We began with an antibody Fv sitting against a DUF4325 domain-containing protein from unclassified Bdellovibrionales. All structures and effects on binding described here came from a structure prediction model, and none from an experiment.

The target sequence: MIIRLVEIAGEFCTRRNMPALAEIKKILVEKLEKQEPVEISTAGVKILTPSFIDELIPDLINQYGEEKVTSLISFNPPLEGFLKEQISRGVKNRKPR

The starting design: VH: EVQLEQSGAELMKPGASVKISCKATGYSVLDYETEWIKQRPGHSLEWIGEILPMFGLTYYNEKVKGKVTFTADASSNTAYMQLSSLTSEDSAVYYCARDDKAFDYWGQGTTLTVSS VL: DIELTQSPATLSVTPGDSVSLSCRASQSVETNLHWYQQKSHESPRLLIKYASTLASGIPSRFSGSGSGTDFTLSINSVETEDFGVYFCQQVWNIPLTFGGGTKLDIK

H: and L: mark the binder's heavy and light chains, each numbered sequentially, and target residues have no prefix.

The Fv gathered around a target loop bearing R15 and R16. H:E33 and H:D99 formed salt bridges with R15, while H:E35, H:E50 and H:D99 did so with R16, which also lay against H:Y59, L:I94 and L:L96. On one side, H:L52, H:M54 and H:F55 of CDR-H2 covered I47, T49, P50 and F82. On the other, L:W92 rested on the helical residues M18, P19 and A22. This was our first template, meaning the best design so far, on which each new one was built and against which it was compared.

## Design 1: H:D99E

With H:D99E, predicted affinity was essentially unchanged. This CDR-H3 aspartate bridged R15 and R16, and glutamate kept those salt bridges while also lying against R15. Arginines are long and flexible, so they could plausibly accommodate either acid. We kept the aspartate.

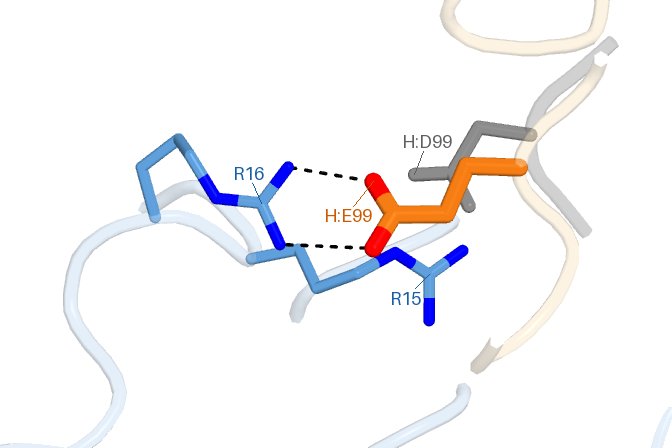
H:D99E beside R15 and R16, with the old side chain in gray, the new one in orange and target residues in blue. Here and below, any dashes link polar atoms that lie close in one sampled model; only those that persist from model to model count as bonds in the text.

## Design 2: L:Y50W+L:W92V

The pair L:Y50W+L:W92V came out far behind in the prediction. In the template, L:Y50 in CDR-L2 hydrogen-bonded to E55, and L:W92 in CDR-L3 covered M18, P19 and A22. The model could not place the variant reliably, so we had no new contacts to read. Valine offers much less nonpolar surface than tryptophan, but either substitution could have been responsible. Neither was kept.

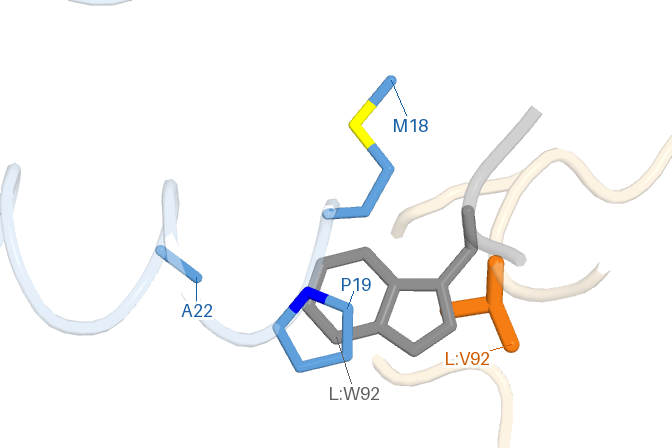
L:W92V with M18, P19 and A22.

## Design 3: L:N32D

Predicted affinity decreased with L:N32D. This CDR-L1 position only grazed M18, both before and after, so the contacts did not explain the loss. Perhaps a charge was costly beside a nonpolar methionine, with no partner to make up for displaced water. The asparagine stayed.

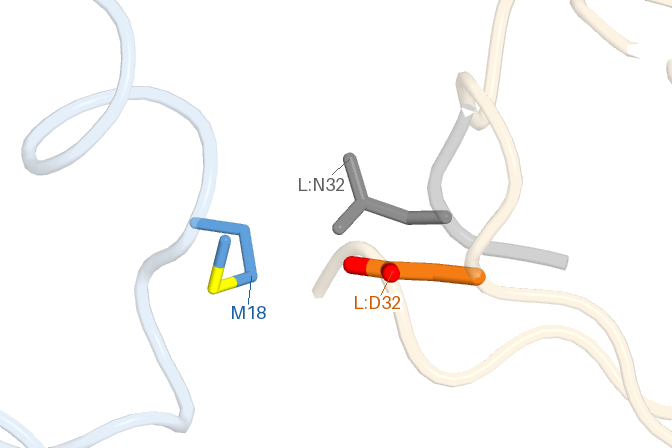
L:N32D next to M18.

## Design 4: H:F55V

H:F55V finished level with the template in the prediction. The phenylalanine spread across I47, T49, P50 and F82, whereas valine reached only I47 and F82. Apparently, a small hydrophobic group against those nonpolar side chains did about as well as the whole ring. The template stood.

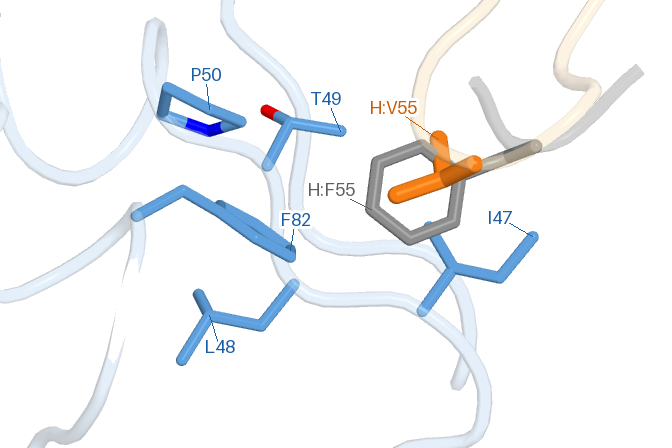
H:F55V among I47, T49, P50 and F82.

## Design 5: H:E50Y+H:L57Y

Together, H:E50Y+H:L57Y were expected to reduce affinity. Both sat in CDR-H2. H:Y50 still lay against R16, but lacked the glutamate's salt bridge. H:Y57 settled against F12 and I47, where leucine had merely brushed T14 and I47. Elsewhere, L:W92 gained a backbone-to-backbone hydrogen bond with M18, while H:L52 left T49, and H:Y59 lost its hydrogen bond to T14 and its contact with R16.

Weakening the network around R16 may have outweighed the new packing, although we could not separate the two substitutions. Both were dropped.

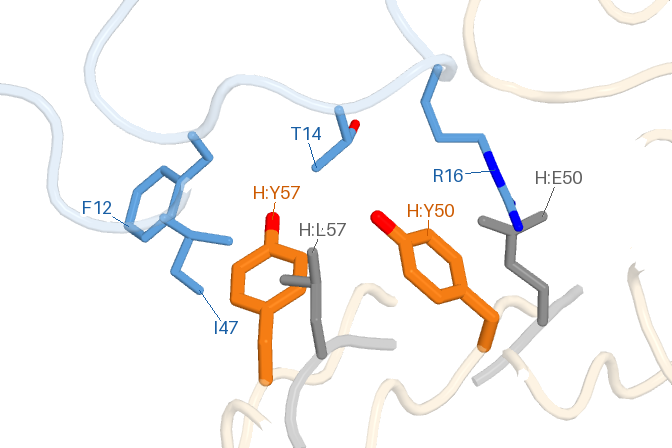
H:E50Y+H:L57Y with F12, T14, R16 and I47.

## Design 6: H:E33N+H:K101Q

With H:E33N+H:K101Q, predicted affinity increased. H:E33 in CDR-H1 had made a salt bridge with R15 and a hydrogen bond to S51, whereas asparagine only skimmed R16. H:K101 in CDR-H3 had paired with D54 while sitting near the positive R94, and glutamine made just glancing contact with R15, D54 and R94.

So why would giving up salt bridges help? Neutral amides may have eased repulsion, both from R94 and among the binder's clustered acids, and they cost less to pull out of water. That was an inference about the pair, with neither substitution isolated. This design became the template.

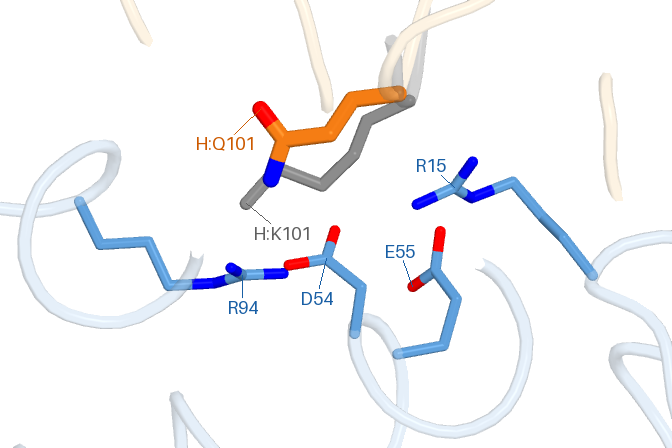
H:K101Q near R15, D54, E55 and R94.

## Design 7: H:Q101K+L:V91P

H:Q101K+L:V91P came out behind in the prediction. Lysine recovered the salt bridge with D54, along with its unfavorable neighbor R94. In CDR-L3, proline at L:91 grazed M18 just as valine had. Meanwhile, H:D99 lost its salt bridge with R15 and H:M54 left F82, although H:L57 gained contact with I47 and H:D100 moved away from the similarly charged D54.

The lysine may have brought back repulsion, or the proline may have strained the loop carrying L:W92. We kept neither.

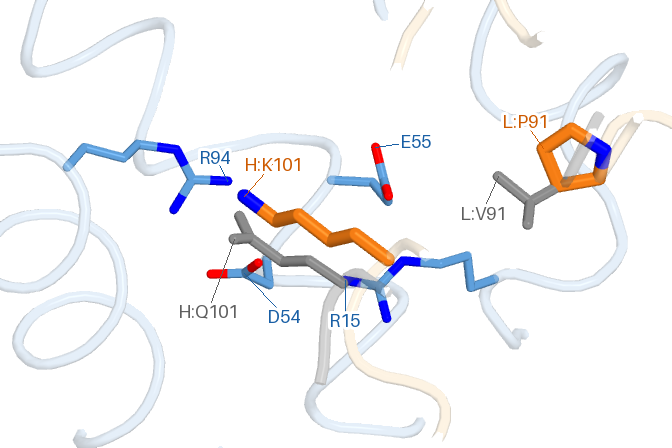
H:Q101K+L:V91P, shown with R15, D54, E55 and R94.

## Design 8: L:W92T+L:L96E

Predicted affinity decreased sharply with L:W92T+L:L96E. These CDR-L3 substitutions replaced the tryptophan over M18, P19 and A22 and the leucine against R16, and no trustworthy binding arrangement emerged. Glutamate might seem a natural partner for R16, but that arginine already had acids around it, and another could have crowded them. Like design 2, this one also lacked L:W92, which made the tryptophan's loss a suspect without isolating it. The template stayed.

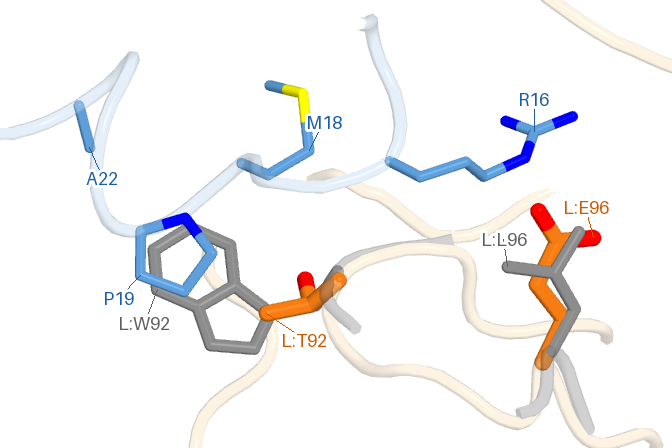
L:W92T+L:L96E laid onto the earlier design's pose, with R16, M18, P19 and A22.

## Design 9: H:F55I+H:Y59D

The CDR-H2 combination H:F55I+H:Y59D was expected to reduce affinity. Of the patch that phenylalanine had covered, isoleucine retained only I47. H:Y59 had lain along R16, while aspartate found no lasting partner on the target. Its charge was presumably little use without the reach of the ring. Since valine had been tolerated at H:55, the tyrosine's loss was a plausible cause, but isoleucine also gave up F82, which valine had held. Both were set aside.

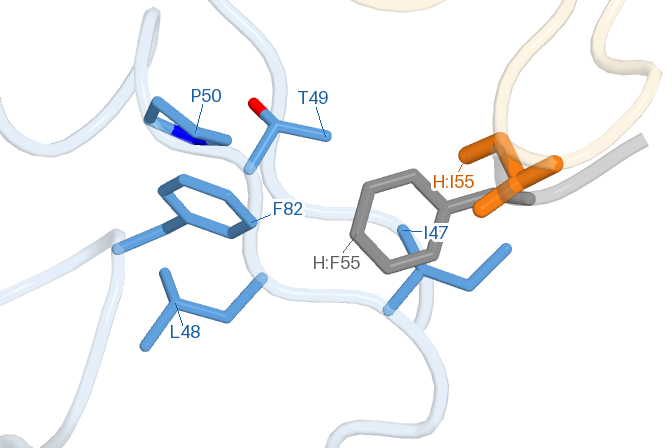
H:F55I beside I47, T49, P50 and F82.

## Design 10: H:L52D

H:L52D came out ahead in the prediction. Leucine had pressed against T49, and the shorter aspartate hardly reached it. Nearby in CDR-H2, H:L57 gained packing against F12 and I47, while H:M54 lost contact with F82. Aspartate made no salt bridge with the target, so the benefit may have been indirect, with a smaller, polar side chain letting the loop settle differently. We carried H:D52 forward in the new template.

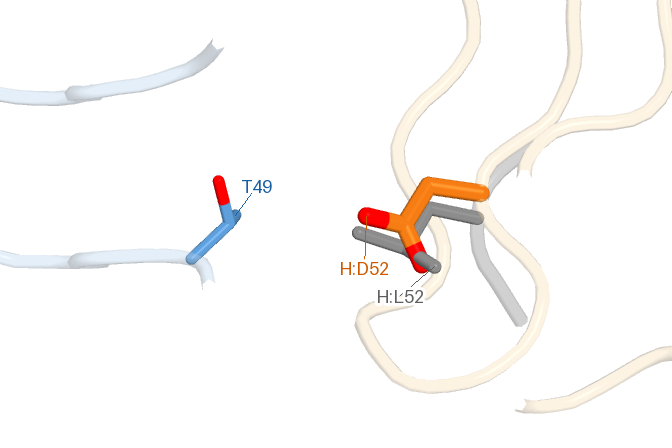
H:L52D next to T49.

## Design 11: L:N32G

L:N32G made no appreciable difference to predicted affinity. In this template, asparagine rested against M18, and glycine gave up that contact. Compare this with design 3: removing the side chain was tolerated here, while making it acidic had been penalized. That suggested a contact of little value, in a place ill suited to negative charge. We retained L:N32.

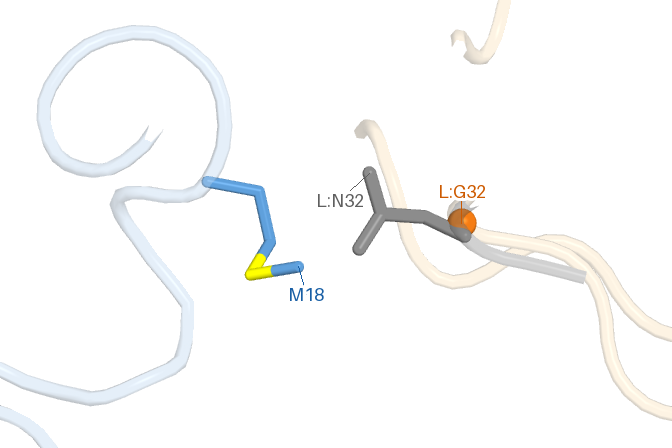
L:N32G beside M18.

## Design 12: H:F55V

On the current template, H:F55V was expected to enhance affinity. As before, valine kept I47 and F82 and released T49 and P50. This time, though, CDR-H1 also engaged the target: H:D31 formed a salt bridge with R89, and both H:D31 and H:Y32 lay against that arginine. H:L57 lost its contact with I47.

The same substitution had been neutral in design 4, so its value depended on the background. With H:N33, H:D52 and H:Q101 in place, removing the ring may have let the heavy chain lean toward R89. This became the template.

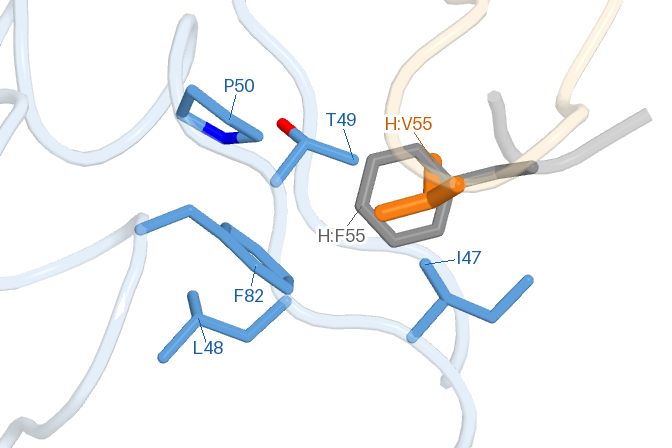
H:F55V with I47, T49, P50 and F82.

## Design 13: L:Y50T

The prediction put L:Y50T about even with the template. Tyrosine had hydrogen-bonded to E55, while the shorter threonine made no persistent contact. That bond apparently added little, perhaps because water could serve the glutamate just as well. We left the tyrosine in place.

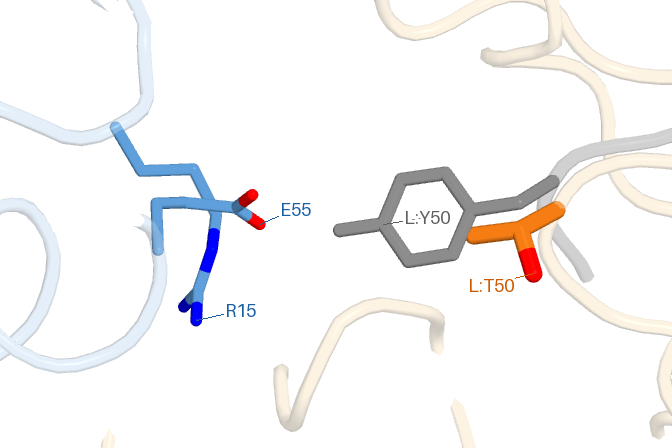
L:Y50T near R15 and E55.

## Design 14: H:D99P

H:D99P caused a large decrease in predicted affinity. The salt bridges with R15 and R16 disappeared, and proline had no stable contact with the target. Next door, H:D100 gained a backbone hydrogen bond to R15 but lost its hydrogen bond to N93. Since glutamate had been tolerated, the missing charge was a likely cause, though proline could also have distorted CDR-H3. H:D99 stayed.

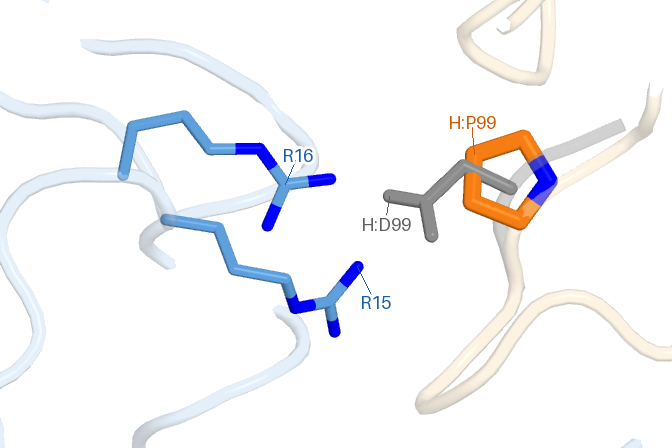
H:D99P beside R15 and R16.

## Design 15: H:D52Y

With H:D52Y, the design fell far behind in the prediction. Tyrosine packed against T49 and P50, which aspartate had only brushed. Yet H:D31 and H:Y32 lost their hold on R89, salt bridge included. The ring may have acted as a wedge, gaining local contact while holding CDR-H1 away. That reading also fitted the earlier preference for aspartate over the bulkier leucine. We kept H:D52.

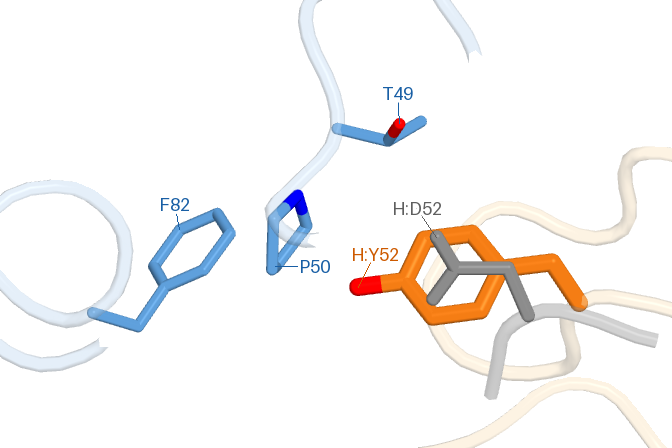
H:D52Y with T49, P50 and F82.

## Design 16: L:L96I

Predicted affinity held steady with L:L96I. Isoleucine lay against R16 just as leucine had, suggesting that a nonpolar side chain of this size could support the arginine with either branching pattern. The template was unchanged.

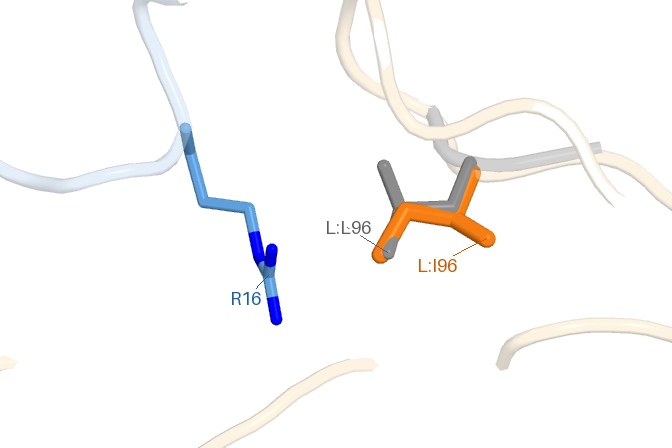
L:L96I next to R16.

## Design 17: L:Y50I

L:Y50I was expected to leave affinity much as it was. Isoleucine gave up the hydrogen bond to E55 and found nothing steady in its place. As with threonine, the result pointed to a dispensable contact, and L:Y50 remained.

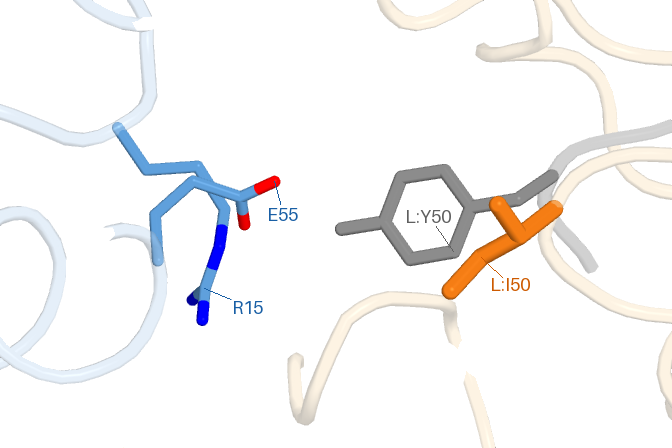
L:Y50I near R15 and E55.

## The final design

The best overall was design 12, carrying H:E33N+H:L52D+H:F55V+H:K101Q with the original light chain. It came out far ahead of the start in the prediction, with a confidently modelled interface.

Its sequence: VH: EVQLEQSGAELMKPGASVKISCKATGYSVLDYNTEWIKQRPGHSLEWIGEIDPMVGLTYYNEKVKGKVTFTADASSNTAYMQLSSLTSEDSAVYYCARDDQAFDYWGQGTTLTVSS VL: DIELTQSPATLSVTPGDSVSLSCRASQSVETNLHWYQQKSHESPRLLIKYASTLASGIPSRFSGSGSGTDFTLSINSVETEDFGVYFCQQVWNIPLTFGGGTKLDIK

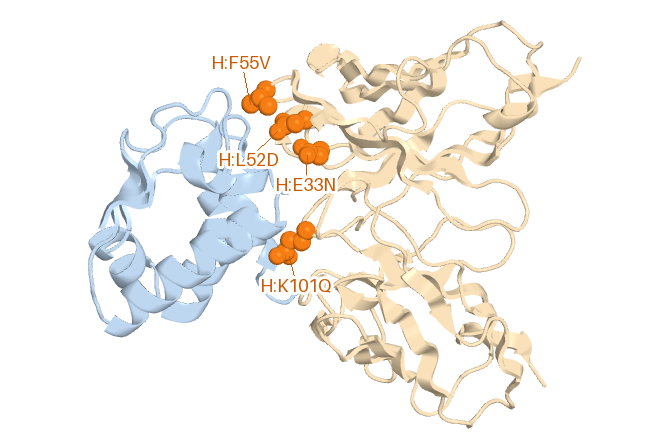
The whole final complex, with the target in pale blue, the binder in pale orange and side chains that differ from the start as orange spheres.

So what did this target want? The predictions favored an acidic nest for R15 and R16, with aspartate or glutamate at H:99, supported by H:E35 and H:E50. Around R16, they favored keeping H:Y59 and the nonpolar L:I94, with leucine or isoleucine at L:96. The broad ring of L:W92 over M18, P19 and A22 also looked worth preserving. Of those positions, only H:99 and L:96 were varied alone.

In CDR-H2, the predictions favored compact side chains: aspartate at H:52 near T49, and hydrophobic valine at H:55 against I47 and F82, alongside H:M54. That combination accompanied the engagement of R89 by H:D31 and H:Y32. Neutral amides at H:33 and H:101 were favored as a pair, while L:50 accepted smaller side chains.

The predictions argued against bulk at H:52, proline at H:99, an acid at L:32, and combinations that stripped away L:W92 or the partners of R16. Above all, they favored side chains that appeared to let the whole interface settle, even at the price of a local contact.